# A minibinder against bacterial proline–tRNA ligase

## The starting interface

The starting design is an 81-residue minibinder that lays a set of β-strands against bacterial proline–tRNA ligase, the enzyme that loads proline onto its tRNA.

Target: MRGVEVGHIFKLGTKYSEAMNCTFVDKEGKSHPIQMGCYGIGVERTAAAVIEQHYDENGIKWPLSVAPYHVIVVPVNMKKEEQVENAEKIYKQLESIGVETILDDRDERPGFKFKDAELIGIPMRITVGKDIVEGKVEFILRETGEKELIALEDIEARVREEFKKNNVRL

Starting design: GDITVVEDKGVIVVVIESEDGDRVLIIIIIDNRVTVMIVIAKKDIPPDSKLIIEYEDVVVIIEFDENKKVSEIEIKVEDKN

A model of the two together, with the target as the first chain:
């Protein structure tokens, strides 16, 4: 029998996994344990001040230069092998060139995944949906909400373009 | 959305309620590194409860009142030899 999770936990998609324990204790003193693996990217700046300065009604808008993660990859339907397999390939490709990437591989409604991506404020989202059958994905900027459909083979160049535009060395 | 920030003992806890009120984001920053990010559906938060987050020698306790609003954040750092 699988454990019951009280909250939603991202799989952070890092090469490091550190054990942590999360527990709710209700008013009767009963414990509801939550387990997750978690890892963050070090930011050399005061992250709290950045969050307060870069926020909108949907959540954080991390500047690329200080974002704990640069890209979030979101497969729309976890039951579609093409979407899942290509999302994993994109994740590995971006990690291999030093792009800090989260793969949101929850079996969850895509609207919830999109809302959470905006809330945590990752600068770039790559949505792997139905267009993957034609080798294409959506690329979305958190800062502007701008969406574009791009080919799989153009993902790396498009991400590098954002690093260049923001004067962030990859 | 409401942003709550607490800093103590070299640890920063940021709690953000989404504008639609459905989600709570918790960020724990240790030594200027974002170390923990947790997103919780508000419907899954028990009223009058404590969320206890343990990571290495850091314990963060977030209290929620009967309206599931953050009422207190406590940061504990375990003393190492």
């Amino acid at each position: 029998m699988r454990g019951v999770e009280v909250g939603h936990i991202f799989k952070l998609g890092t090469k490091y996994s550190e054990a942590m324990n999360c527990t709710f204790v209700d008013k009767e003193g009963k414990s509801h344990p939550i387990q997750m693996g978690c890892y963050g990217i070090g930011v050399e700046r005061t992250a709290a001040a950045v969050i307060e300065q870069h926020y909108d009604e949907n959540g954080i808008k991390w500047p690329l230069s200080v974002a704990p993660y640069h890209v979030i990859v979101v497969p729309v339907n976890m039951k579609k092998e093409e979407q899942v397999e290509n999302a994993e390939k994109i994740y590995k490709q971006l990690e291999s060139i030093g792009v800090e990437t989260i793969l949101d591989d929850r079996d969850e409604r895509p609207g919830f995944k999109f809302k959470d991506a905006e809330l945590i404020g990752i600068p770039m989202r790559i949505t792997v949906g139905k267009d993957i059958v034609e080798g294409k994905v959506e690329f979305i900027l958190r800062e502007t909400g701008e969406k574009e459909l791009i080919a799989l083979e153009d993902i790396e160049a498009r991400v590098r373009e954002e690093f260049k535009k923001n004067n962030v060395r990859l | 959305g409401d942003i709550t920030v607490v800093e103590d003992k070299g640890v920063i806890v940021v709690v953000i309620e989404s504008e639609d009120g459905d989600r709570v984001l918790i960020i724990i920053i240790i030594d200027n590194r974002v170390t923990v990010m947790i997103v919780i559906a508000k419907k899954d938060i028990p009223p009058d409860s404590k969320l206890i987050i343990e990571y290495e020698d850091v314990v963060v306790i977030i209290e929620f009142d009967e309206n599931k609003k953050v009422s207190e954040i406590e940061i504990k750092v375990e003393d190492k030899n």

Binder strands 1 to 3 cover a helical face that includes target Ala48, Ile51 and Leu119, while binder Asp20 and Arg23 form salt bridges with target Lys115 and Asp116. Strand 4 makes backbone hydrogen bonds to target His8 and Ile41. Strand 5 pairs with the target strand running from Asn21 to Val25, where several binder side chains gather around target Phe24.

All structures and binding effects here are model predictions, and experiments might show otherwise. Each trial edits the binder and is compared with the baseline, the best design so far.

## The helical face and target Phe24

Trial 1, L25F, replaces a leucine resting on target Ile60, Leu119 and Ile120. Affinity is expected to stay about the same. Phenylalanine meets the same residues, so its extra bulk seems to add little.

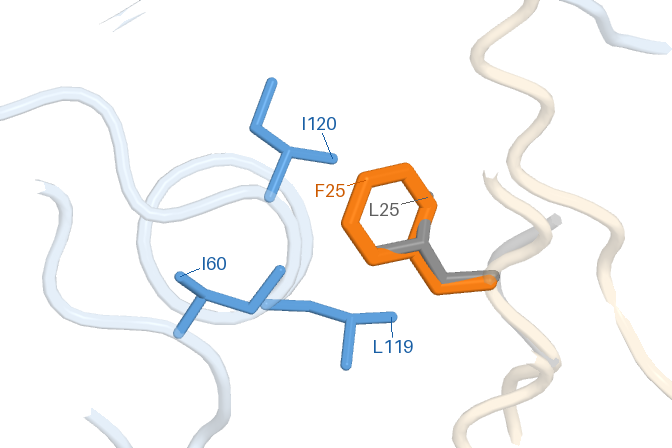
L25F beside target Ile60, Leu119 and Ile120, with the old side chain gray, the new one orange and target residues blue. The close-ups each come from a single predicted structure, whose polar contacts are dashed; the description keeps to bonds found in a majority of the models.

Trial 2, L25V/E54A, shrinks that leucine and trims a glutamate whose backbone bonds to target Asn21. Again, no real change in affinity is expected. Val25 reaches only target Leu119, and Ala54 keeps the bond, which needs no particular side chain. Position 25 appears tolerant of hydrophobic residues of different sizes.

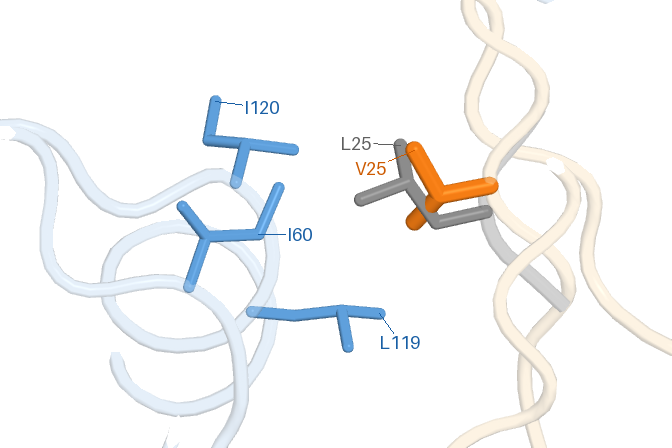
L25V with target Ile60, Leu119 and Ile120.

In trial 3, G1W/I40S, the original glycine grazes target Tyr55 and the isoleucine lies on target Phe24. The pair is expected to leave affinity unchanged. Trp1 hydrogen-bonds to the backbone of target Asp56 and Glu57, but Ser40 has no steady partner, and binder Ile3 and Ile16 leave target Tyr55. Gains and losses may cancel.

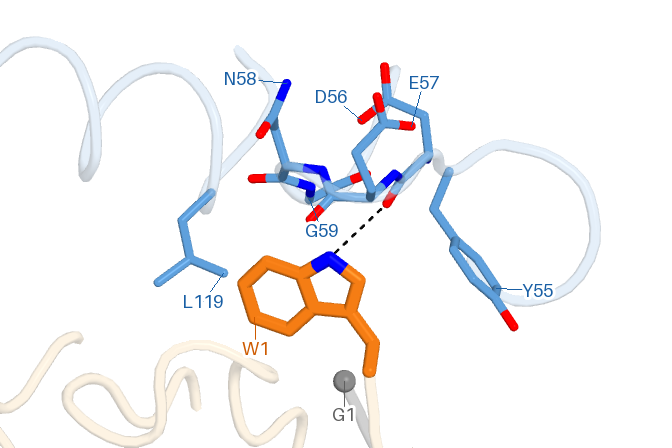
G1W near target Tyr55 through Gly59 and Leu119.

Trial 4, L25F/M37L/Y55W, revisits Leu25 and alters binder Met37 and Tyr55, which contact target Tyr69 and Met20, respectively. This combination is expected to reduce affinity, and it yields no reliable bound structure. Since L25F alone is neutral, suspicion falls on the other edits or their combination.

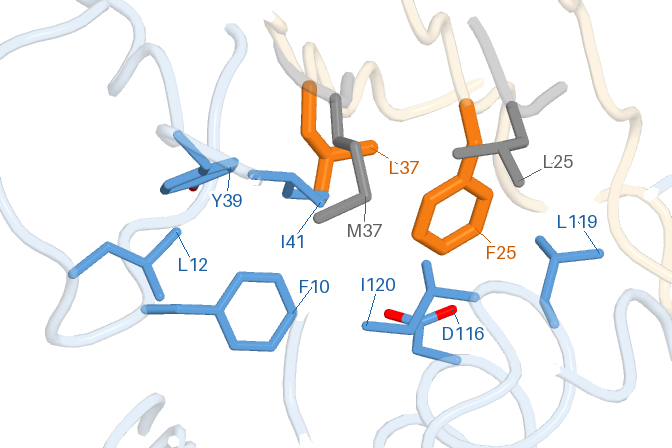
M37L and L25F among target residues including Tyr39, Ile41, Leu119 and Ile120.

Trial 5, N32H/P46M, changes an asparagine that skims target Val43 through Thr46 and a proline set against target Phe24. Expected affinity holds level. His32 remains marginal, while Met46 extends to target Asp26 and His32, perhaps too flexibly to profit from its reach.

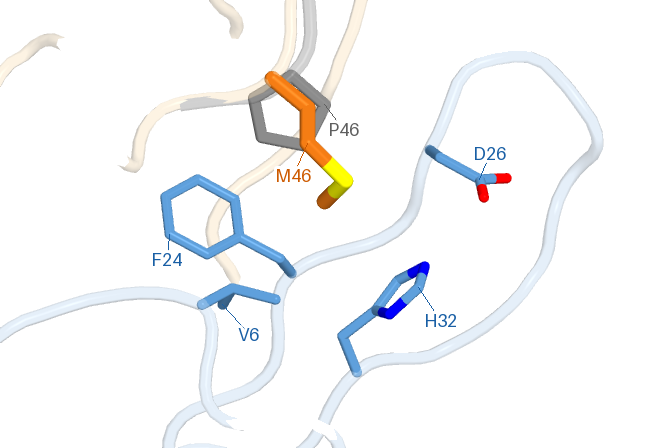
P46M with target Val6, Phe24, Asp26 and His32.

Trial 6 is I16L/T35Y. Binder Ile16 sits on target Tyr55 and Ile60, and Thr35 brushes target Tyr39 and Gly40. The edits are expected to make little difference to affinity. Leu16 trades its partners for target Gly59 and Leu119, and Tyr35 finds no substantial contact. The starting design remains the baseline.

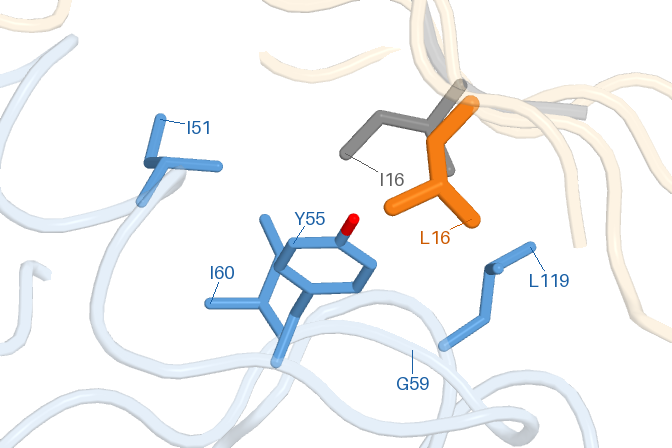
I16L amid target Ile51, Tyr55, Gly59, Ile60 and Leu119.

## Strand 4 and the interface margins

Trial 7, N32G/T35R, returns to the lightly engaged Asn32 and Thr35. Together the edits are expected to enhance affinity, and both enter the baseline. Gly32 makes a backbone hydrogen bond with target Glu44, possibly because glycine lets the loop adopt a shape that asparagine and histidine disfavor. Arg35 only skirts target Cys38 through Gly40, though neither edit can be credited separately.

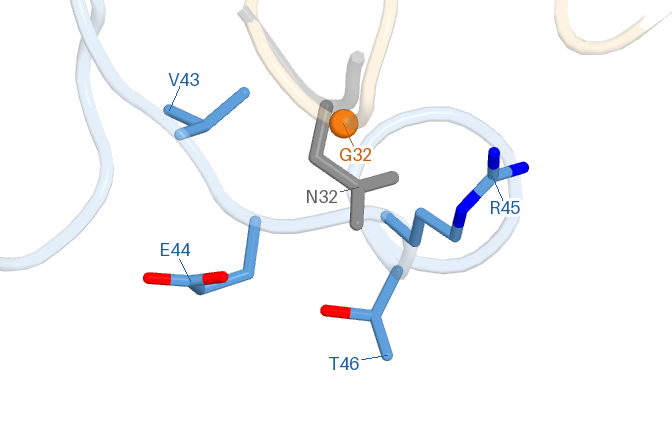
N32G alongside target Val43, Glu44, Arg45 and Thr46.

Trial 8, E19R/M37K, puts positive charges in place of binder Glu19, next to target Glu57, and Met37, now against target Pro68 and Tyr69. A reduction in affinity is expected, with no dependable binding geometry. Lysine may suit that largely nonpolar site poorly, but Arg19 could also be responsible.

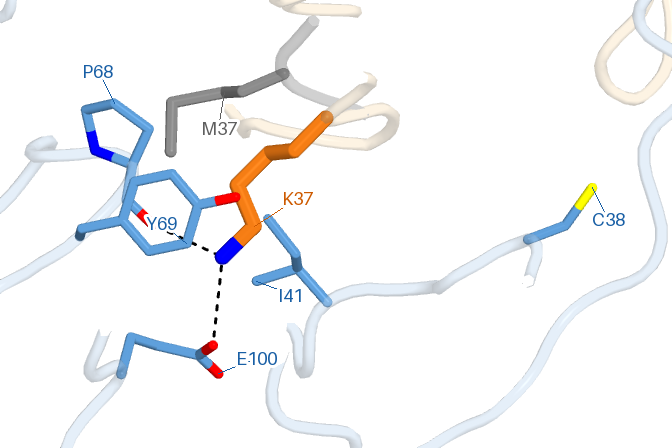
M37K with target Cys38, Ile41, Pro68, Tyr69 and Glu100.

Trial 9, V5L, lengthens a valine that in this baseline hardly reaches target Ala48 and Glu52. Its expected effect on affinity is negligible. Leucine stays just as loosely engaged.

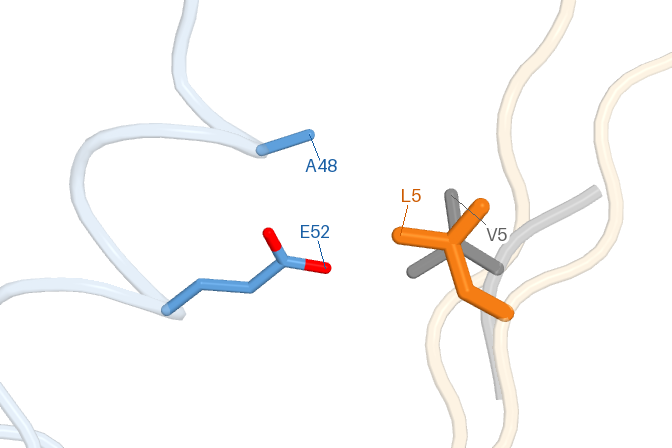
V5L beside target Ala48 and Glu52.

## Target Asp116 and the flanking strands

Trial 10, R23D, reverses the charge of an arginine that lies on target Phe112 and Leu119 and pairs with Asp116, close to the similarly charged target Arg106. The reversal is expected to reduce affinity, and the binder's placement becomes uncertain. Aspartate probably exchanges the salt bridge for repulsion and is too short to preserve the packing.

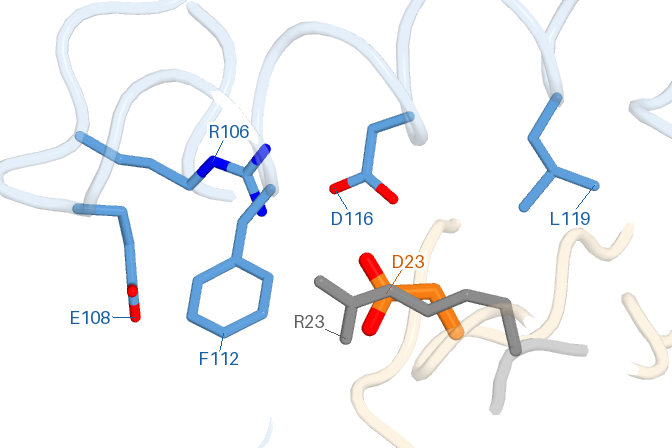
R23D facing target Arg106, Glu108, Phe112, Asp116 and Leu119.

Trial 11, E7K/Y55F, alters a glutamate with no lasting target contact and removes the hydroxyl from binder Tyr55, which rests on target Met20. Here the edits are expected to reduce affinity. Lys7 stays clear of the target, Phe55 retains its partner, and binder Glu54 stops packing against target Asn21. These small shifts offer no clear explanation.

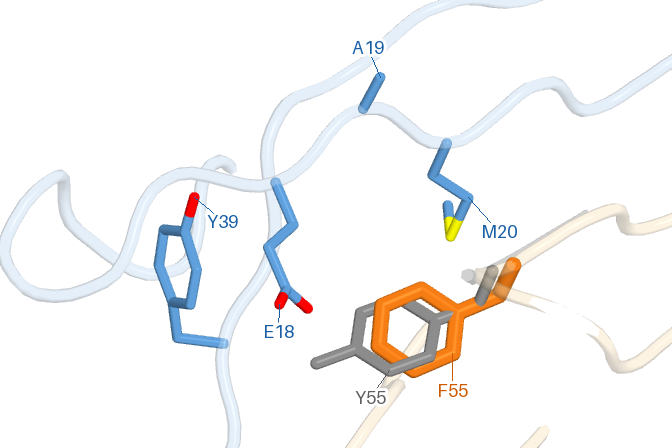
Y55F with target Glu18, Ala19, Met20 and Tyr39.

Trial 12, R23W/I45M, replaces the salt-bridging Arg23 and an isoleucine on target Phe24. Affinity is expected to fall sharply, and no trustworthy complex emerges. Like aspartate, tryptophan cannot form a salt bridge with target Asp116, a plausible shared cause, although Met45 may contribute.

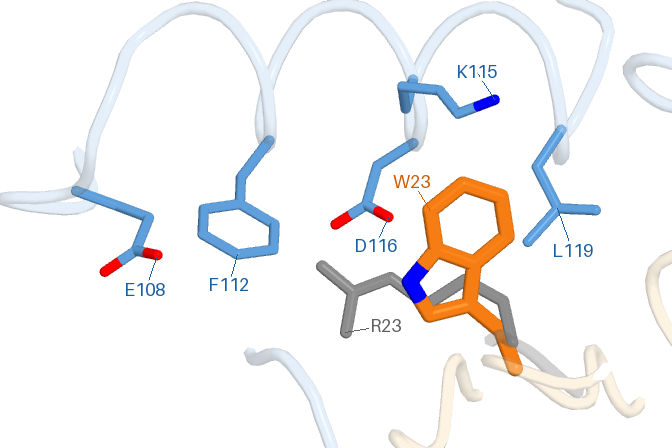
R23W among target Glu108, Phe112, Lys115, Asp116 and Leu119.

Trial 13, A41Y, enlarges a strand 4 alanine that has no regular target partner. The edit is expected to enhance affinity and is carried forward. Tyr41 hydrogen-bonds to target Arg106 and Asp116 and packs against Phe112. Binder Arg23, no longer close to target Arg106, bonds to the backbone of Phe112. Tyrosine likely suits this spot because its ring fills unused space while its hydroxyl can both donate and accept hydrogen bonds.

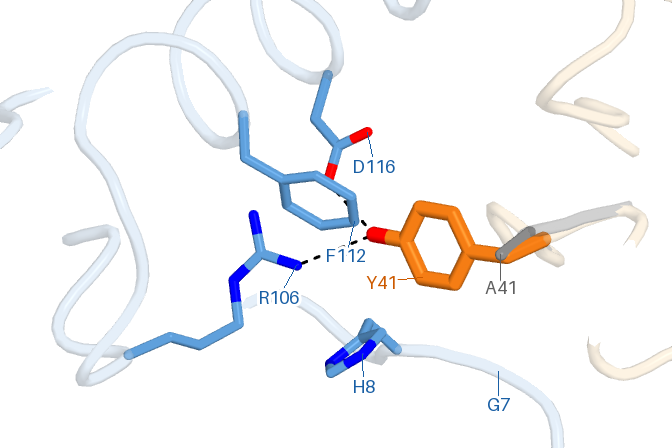
A41Y with target Gly7, His8, Arg106, Phe112 and Asp116.

Trial 14, I29L/V39L, changes residues lying on target Ala47 and Leu119, respectively. Enhanced affinity is expected, and both edits join the baseline. Leu29 keeps its partner, Leu39 reaches target Asp116, and binder Ser18 settles against target Leu119, although binder Arg23 loses its packing on target Phe112. A closer steric fit is plausible, but its source is unresolved.

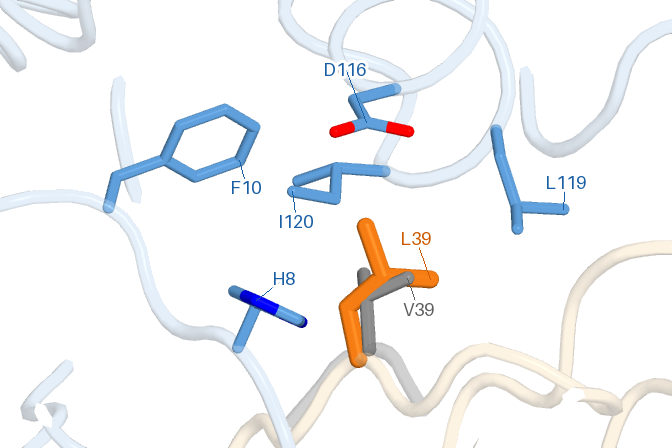
V39L near target His8, Phe10, Asp116, Leu119 and Ile120.

## Strands 4 and 5 and the adjoining loops

Trial 15, S18L/I52H, replaces that serine on target Leu119 and an isoleucine whose backbone pairs with target Thr23. The pair is expected to reduce affinity greatly. Both contacts survive, and His52 adds one with target Val25. However, binder Asp48 loses its backbone bond to target Lys27, and binder Pro46 and Tyr55 part from target Asp26 and Met20. The strand 5 edge may be loosening, though either edit could be the cause.

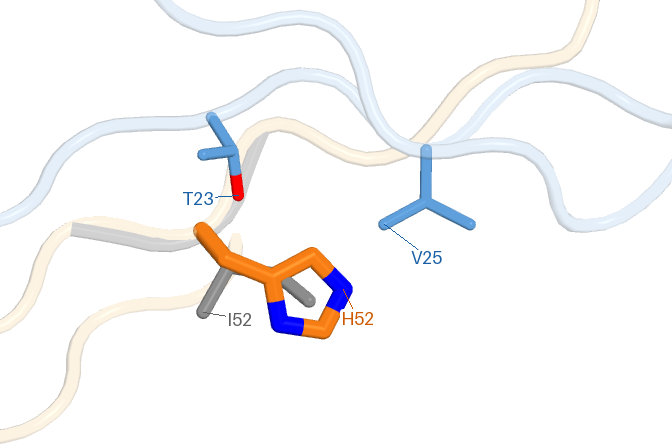
I52H beside target Thr23 and Val25.

Trial 16 is V34E/I38L/E56R. Binder Val34 contacts target Val43 and Pro68, Ile38 lies on target Met36, and Glu56 sits near the like charge of target Glu18. This set is expected to enhance affinity and becomes the baseline. Arg56 forms a salt bridge with target Glu18, Leu38 keeps its partner, and Glu34 makes only glancing contact. Binder Arg33 gains a backbone bond with target Gly42, while Arg35 packs on target Val43 and bonds to the backbone of Val66. Both the charge reversal and the rearrangement of strand 4 may help.

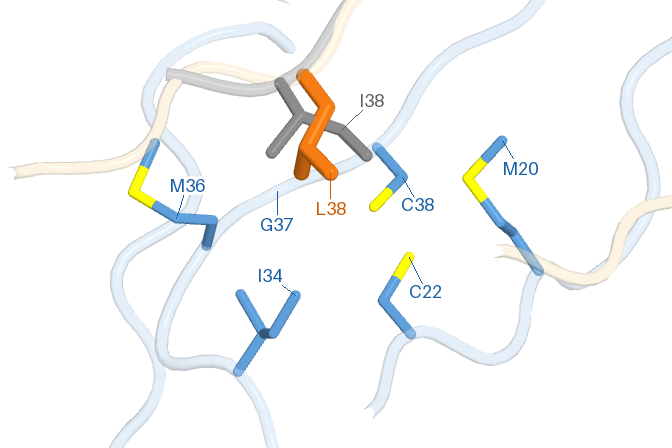
I38L with target Met20, Cys22, Ile34 and Met36 through Cys38.

Trial 17, R35H, shortens an arginine that now spans target Ile41, Val43, Trp62 and Pro68 and bonds to the backbone of Val66. The edit is expected to reduce affinity. His35 retains only target Val43, and binder Met37 loses contact with target Ile120. In this setting, arginine's length and hydrogen-bonding tip both appear useful.

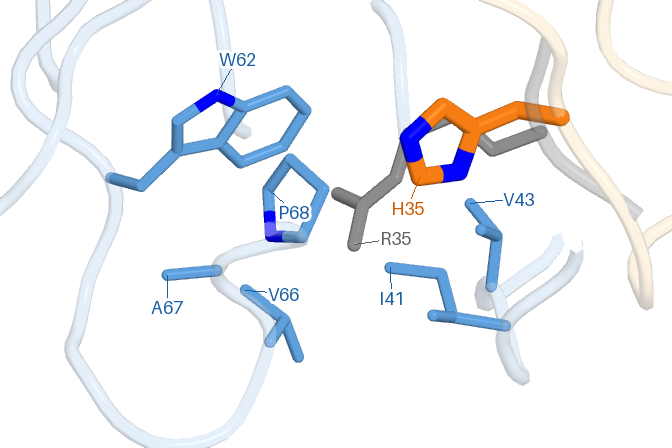
R35H among target Ile41, Val43, Trp62, Val66, Ala67 and Pro68.

## What the target asks of a binder

The best design comes from trial 16 and carries I29L/N32G/V34E/T35R/I38L/V39L/A41Y/E56R. Its modelled interface is confident, and it is expected to have much higher affinity than the starting design.

Final design: GDITVVEDKGVIVVVIESEDGDRVLIIILIDGRERVMLLIYKKDIPPDSKLIIEYRDVVVIIEFDENKKVSEIEIKVEDKN

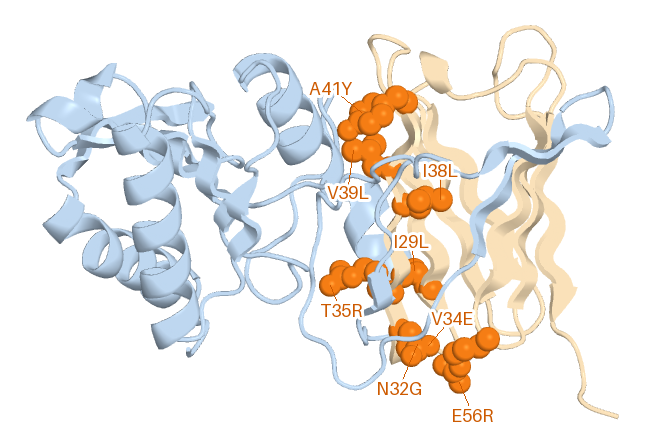
The whole final complex, with the target pale blue, the binder pale orange and side chains that differ from the start as orange spheres.

The predictions favor a binder that pairs its backbone with target Asn21 through Lys27 and near Gly42, and lays hydrophobic side chains on target Phe24, Met36 and the helical face. Single edits give the clearest support to Arg23 opposite target Asp116, Tyr41 bridging target Arg106 and Asp116, and Arg35 reaching past target Trp62 to Val66. Gly32, leucines at 29, 38 and 39, Glu34, and Arg56 opposite target Glu18 are favored only as parts of combined edits.

The predictions argue against an acid at binder position 23, histidine at 35, and changes that loosen the strand 5 pairing. Binder Met37 and Tyr55 are prudently kept, since every set that alters them is expected to reduce affinity, although neither is tested alone. Extra hydrophobic bulk at positions 5 and 25 brings no predicted benefit.